The target is a probable Fe(2+)-trafficking protein from bacteria: MSRTVMCRKYHEELPGLDRPPYPGAKGEDIYNNVSRKAWDEWQKHQTMLINERRLNMMNAEDRKFLQQEMDKFLSGEDYAKADGYVPPSA

The starting binder is a nanobody, numbered sequentially along its chain: QLQLVESGGGLVQAGGSMRLSCAASRNIINYEVGWHRQAPGKQRELVAKILFGSTYYADSVKGRFTISRDNTKNTVYLQMNSLKVEDTAVYYCAAILLFSDVPYWGQGTQVTVSS

A model of the two together, with the target as the first chain:
């Protein structure tokens, strides 16, 4: 049986992750709401950011930067539609 | 708490090969895991790191060392080929989560490359 989630980024049912990528509430949120596709794309984008900005996960400010970029990458479309746009029918 | 235990170090002749293991006490799939080394009188330096499918290698080891991960064994490996005397160092495994402010370090394993 294939596991799927309603992906927050793409707004469609897509294959999900096999397990939460992080412990705690953040990992559960990603596990339930982010597809394997979106997660794999984030991993590629994360690698680009790490290389371009020469980020080090041992540095707290670098971790905070990546946390913020992850949130924007994985979930900004839904929130941006709700906050920054007044749709004609809503 | 995450514990990391390095193994596989020892004495090897220049030109030889060695594989280091970093065994974790729990699942490390979502950790950035890196191998660092410290030679006598030198500062600790990053050798290689892996996060999911992304890898990085220091210029001094590119083409000779390969980092890999076996998530079923909670273990990260460093395959070291074409070893040089200058690779002699204590090798440390380190792991860090994006959403944690506490890195974890192993105790280190000595690698000695003789000419």
């Amino acid at each position: 049986m294939s596991r799927t989630v309603m992906c927050r980024k793409y707004h469609e049912e897509l294959p999900g992750l096999d397990r939460p990528p992080y412990p705690g509430a953040k990992g559960e949120d990603i596990y339930n709401n982010v597809s394997r596709k979106a997660w794999d794309e984030w991993q590629k984008h994360q690698t680009m950011l790490i290389n371009e900005r020469r980020l080090n996960m041992m540095n707290a400010e670098d971790r905070k930067f990546l946390q913020q970029e992850m949130d924007k990458f994985l979930s900004g479309e839904d929130y941006a539609k709700a906050d920054g746009y007044v749709p004609p029918s809503a | 708490q995450l514990q990391l235990v390095e193994s596989g170090g020892g004495l090897v002749q220049a030109g030889g090969s060695m594989r280091l293991s970093c065994a974790a006490s729990r699942n490390i799939i979502n950790y950035e895991v890196g191998w660092h080394r410290q030679a006598p009188g030198k500062q600790r330096e990053l050798v290689a790191k892996i996060l999911f499918g992304s890898t990085y290698y220091a210029d001094s080891v590119k083409g000779r060392f390969t980092i890999s991960r076996d998530n079923t064994k909670n273990t990260v490996y460093l395959q070291m080929n074409s070893l040089k005397v200058e690779d002699t160092a204590v090798y440390y495994c380190a792991a860090i989560l994006l959403f944690s402010d506490v890195p974890y370090w192993g105790q280190g394993t000595q690698v000695t490359v003789s000419s």

All structures and outcomes here are computed predictions about the binding interface, not measurements.

We begin with N27->E, which in the prediction looks like neither a better nor a worse binder than the start. Old and new side chains in this CDR1 position only graze the target's R19, so the added charge apparently has little to work with. The starting nanobody remains our working design.

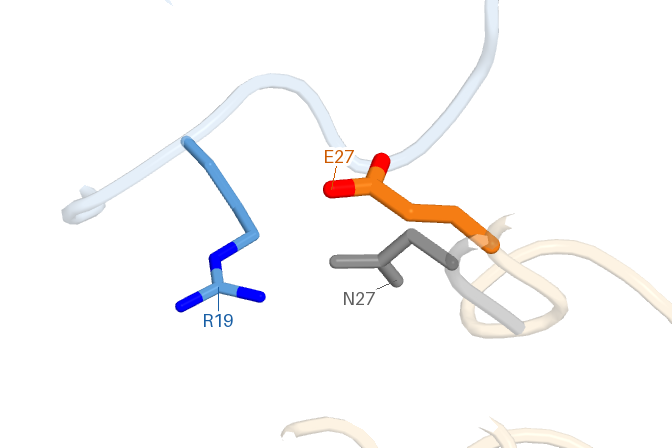
N27->E beside the target's R19, with the old side chain gray, the new one orange and the target blue. These views use one predicted model apiece and draw its polar contacts as dashes; some don't hold up in repeat predictions, and the text doesn't count them.

The E32->Q candidate is predicted to bind far better. The CDR1 glutamate simply rests against the target's M57. Glutamine keeps that contact and hydrogen-bonds to N56 and the backbone of M57 in the same target loop. It is about the same size, but its amide can donate hydrogen bonds where a carboxylate cannot, which likely explains the gain. This becomes the working design.

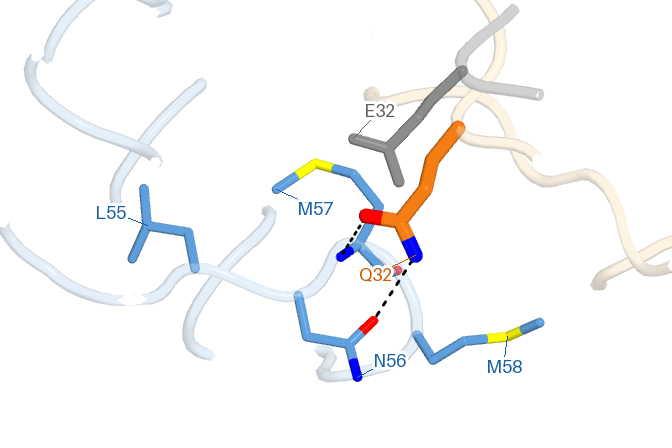
E32->Q with target residues L55, N56, M57 and M58.

Binding-wise, F99->L/S100->A is expected to be badly impaired. In CDR3, F99 lies against the target's Y22, K26, Q67 and M70, and the smaller leucine no longer reaches M70. A100 preserves serine's backbone hydrogen bond to the target's R63. Elsewhere, the binder's D101 trades its salt bridge with R63 for a backbone hydrogen bond, and its S54 leaves the target's I50. These losses may add up, but we cannot apportion them between the replacements, and we keep neither.

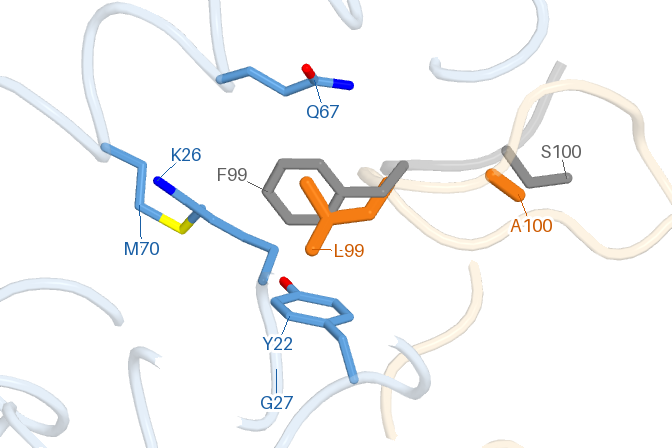
F99->L/S100->A with target residues Y22, K26, Q67 and M70.

F99->Y brings a predicted affinity loss. Tyrosine gains hydrogen bonds to the target's W42 and Q46, and touches L66 instead of K26. Around it, the binder's L98 shifts from target R63 to M57, while the binder's L51 and S54 lose their contacts with M57 and I50, respectively. The new bonds seem not to repay the disturbed packing, so F99 stays.

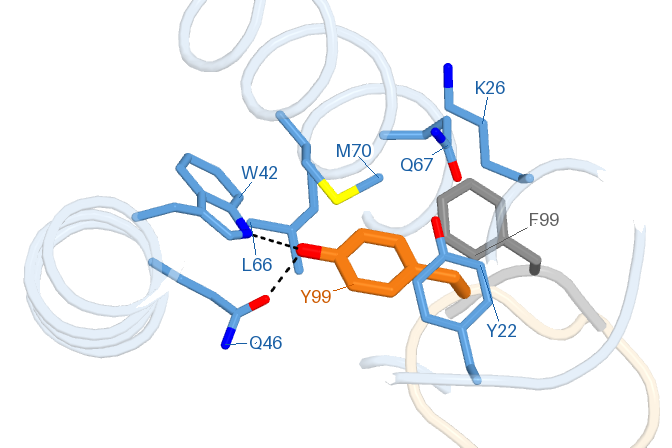
F99->Y with target residues Y22, K26, W42, Q46 and L66.

S54->V/Y56->D, in CDR2, looks like a better binder in the model. Serine touches the target's I50 and hydrogen-bonds to N51; valine gives up that bond but fits against T47, I50 and N51 along the helix. Where Y56 has no stable partner, aspartate forms a salt bridge with the target's R54. The binder's F52 also picks up I50. Either replacement could be responsible, and both enter the working design.

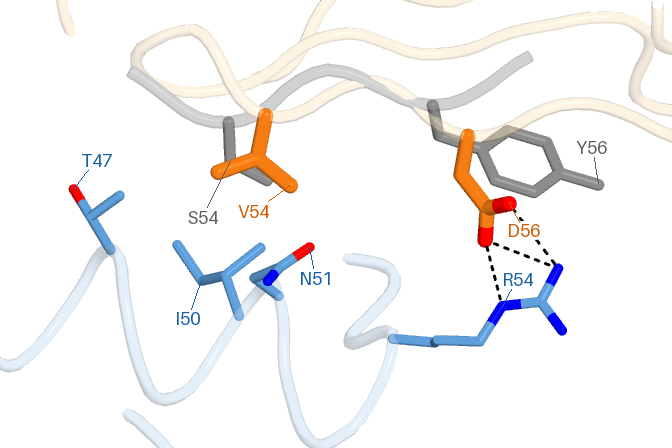
S54->V/Y56->D with target residues T47, I50, N51 and R54.

On this background, F99->Y is predicted to bind about as well as the working design. This time tyrosine keeps phenylalanine's target partners and makes no bonds to W42 or Q46, and only the contact between binder N30 and target Y22 goes. Perhaps the hydroxyl is tolerable as long as the ring stays in place. With nothing gained, we retain F99.

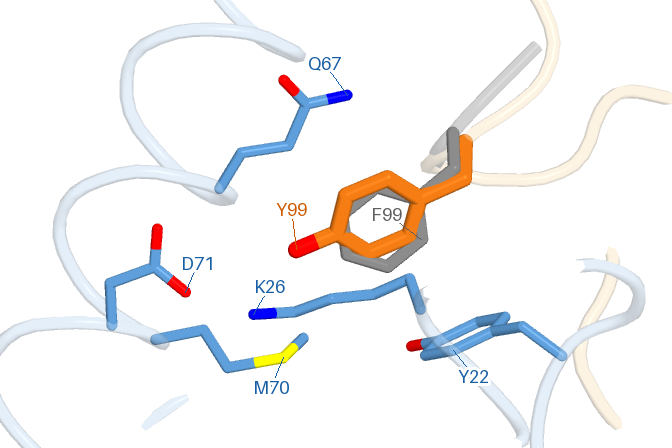
F99->Y with target residues Y22, K26, Q67 and M70.

With Q32->W/I96->E, computed binding is severely impaired. In the working design, Q32 bonds to the target's N56 and M57, while I96 leans on its M57, M58 and R63. The candidate cannot be placed reliably on the target, so we have no new contacts to read. A bulky ring at a polar site and a charge beside methionines are both plausible causes. We drop the pair.

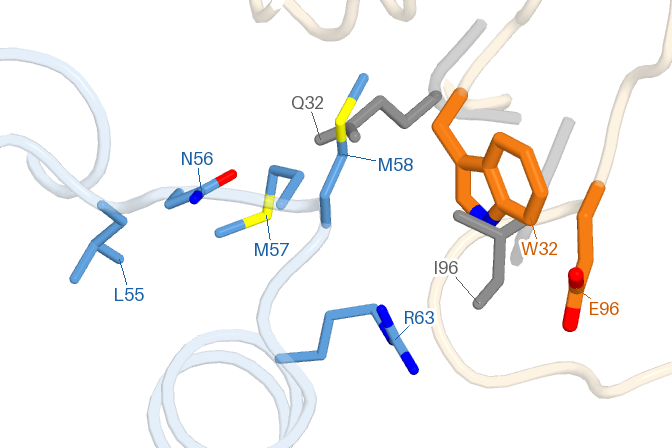
Q32->W/I96->E with target residues N56, M57, M58 and R63.

V54->S leaves predicted affinity about level. Serine recovers its hydrogen bond to the target's N51 and still touches I50, though valine's broader packing is lost, as is the contact of binder F52 with I50. Since undoing this half of the earlier pair costs so little, D56 and its salt bridge probably supplied most of that gain. The working design keeps V54.

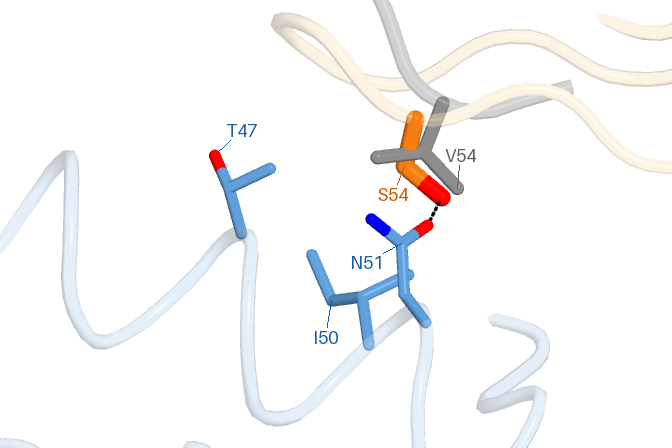
V54->S with target residues T47, I50 and N51.

Q32->V/F52->Y is modelled as a far worse binder and is set aside. Valine cannot make glutamine's side-chain hydrogen bonds, and tyrosine adds a hydroxyl where F52 meets the target's Q46 and I50. No trustworthy bound arrangement emerges, so contacts cannot tell us which matters more.

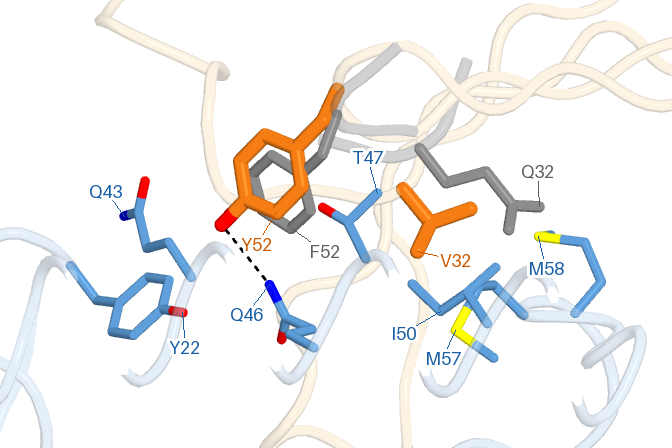
Q32->V/F52->Y with target residues Q46, I50, M57 and M58.

The Y57->D candidate is expected to bind about equally well. Like the tyrosine, this aspartate only brushes the target's R54, which the binder's D56 already engages. A negative charge seems useful only where it can properly reach its partner, and Y57 stays.

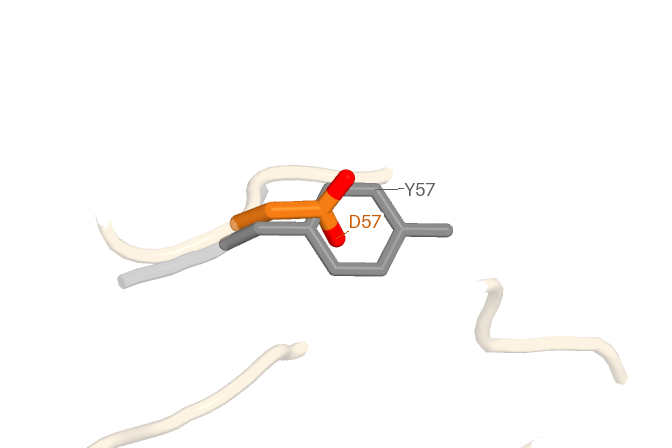
Y57->D, with no target residue near enough to be drawn.

For Q32->H, predicted binding is heavily impaired. Glutamine's bonds to the target's N56 and M57 give way to a complex too uncertain to interpret. Here position 32 changes alone, so we learn that it is sensitive in its own right. Histidine can form hydrogen bonds too, but its rigid ring presumably cannot put them where the flexible amide does. We keep Q32.

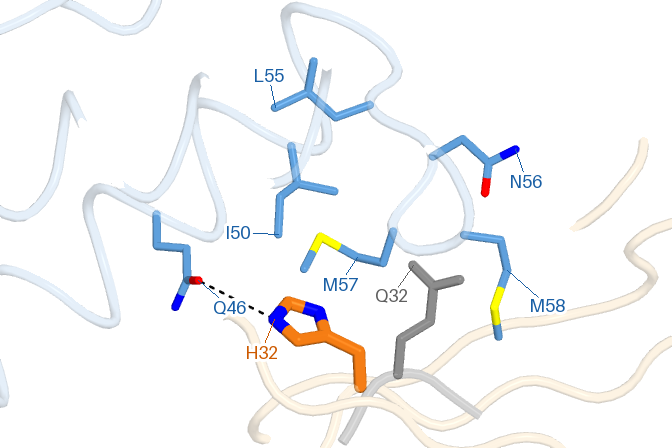
Q32->H with target residues I50, L55, N56 and M57.

L98->R/P103->A gives a large loss of predicted affinity. L98 nestles among the target's Y22, M57, R63, L66 and Q67, with its backbone bonded to Q67. Arginine retains only M57 and L66 and reaches over to bond with the target's Q46. The binder's F52 loses Q46 and I50, and its L97 loses Y22. Alanine still touches the target's M58 as proline does, so arginine is the likelier cause, though it is not tested alone. Neither is carried forward.

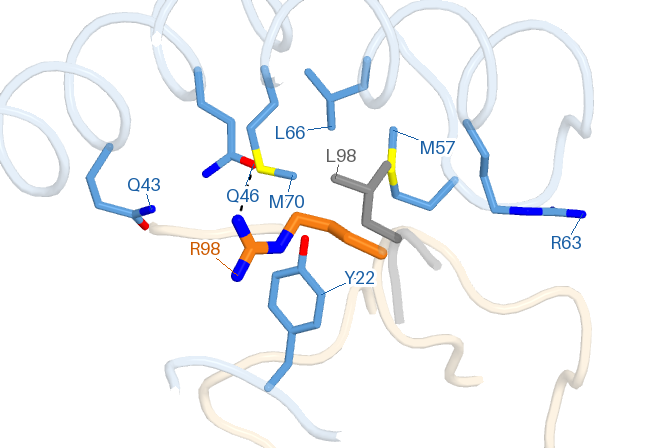
L98->R with target residues Y22, Q46, M57, R63 and L66.

Q32->I/K49->S looks like a far worse binder in the prediction. Both original residues hold the same target loop, Q32 at N56 and M57, and K49 by touching N56 and hydrogen-bonding to the backbone of L55. The candidate has no dependable placement, but a nonpolar isoleucine and a short serine would plausibly loosen both holds. The working design stands.

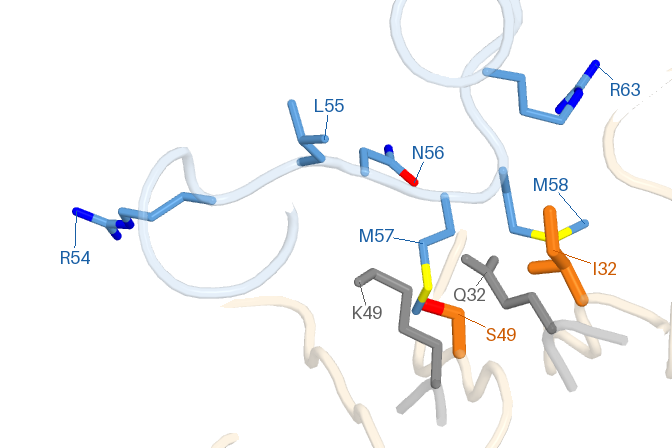
Q32->I/K49->S with target residues L55, N56, M57 and M58.

The K49->Q candidate is predicted to bind worse. Glutamine keeps the bond to the target's L55 backbone and even adds one to N56, while the binder's F52 slips off the target's I50. The local contacts do not readily explain the loss; lysine's length or charge may matter. K49 remains.

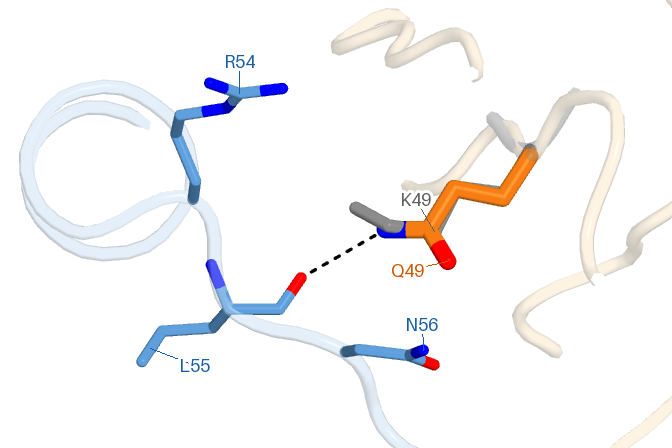
K49->Q with target residues R54, L55 and N56.

Binding-wise, F52->L is computed to be improved. Phenylalanine sits against the target's Q46 and I50, whereas leucine sits against Q43 and Q46, a turn earlier on the helix. The smaller, more flexible side chain may fit this surface more comfortably, although the contacts alone do not establish why. L52 joins the working design.

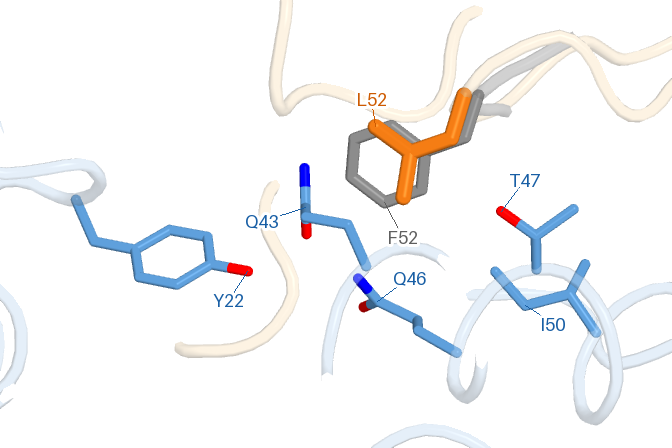
F52->L with target residues Q43, Q46, T47 and I50.

L98->N produces a steep predicted affinity loss. The backbone bond to the target's Q67 survives, but the side chain now touches M57 and L66 rather than R63, L66 and Q67, and the binder's F99 loses the target's M70. Asparagine is close to leucine in size, which suggests that this site needs nonpolar character. We keep L98.

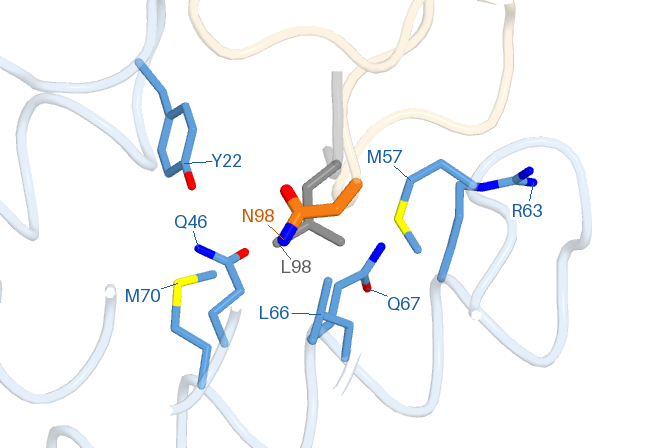
L98->N with target residues M57, R63, L66, Q67 and M70.

The best design overall carries E32->Q/F52->L/S54->V/Y56->D and is predicted to bind far better than the start, with a confidently modelled interface: QLQLVESGGGLVQAGGSMRLSCAASRNIINYQVGWHRQAPGKQRELVAKILLGVTDYADSVKGRFTISRDNTKNTVYLQMNSLKVEDTAVYYCAAILLFSDVPYWGQGTQVTVSS

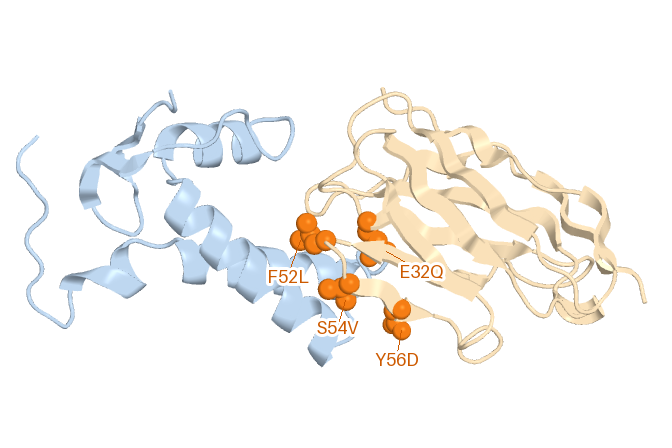
The whole final complex, with the target pale blue, the binder pale orange and the side chains that differ from the start as orange spheres.

So what does this target want? Along its loop from R54 to M58, the predictions favor precisely placed polar groups on the binder: glutamine at 32 for N56 and the M57 backbone, lysine at 49 for the L55 backbone, and probably aspartate at 56 for R54. Against the adjoining helix, they prefer leucine to phenylalanine at binder position 52 and accept either valine or serine at 54.

In CDR3, they favor keeping the hydrophobic run from I96 to F99, especially leucine at 98 and probably an aromatic ring at 99, facing the target's Y22 and its helix from R63 to M70. They argue against replacing Q32 or making position 98 polar, and they find no benefit in tyrosine at 99 or in acids at the peripheral positions 27 and 57. Extra hydrogen bonds are no guarantee of a predicted gain when the surrounding packing suffers.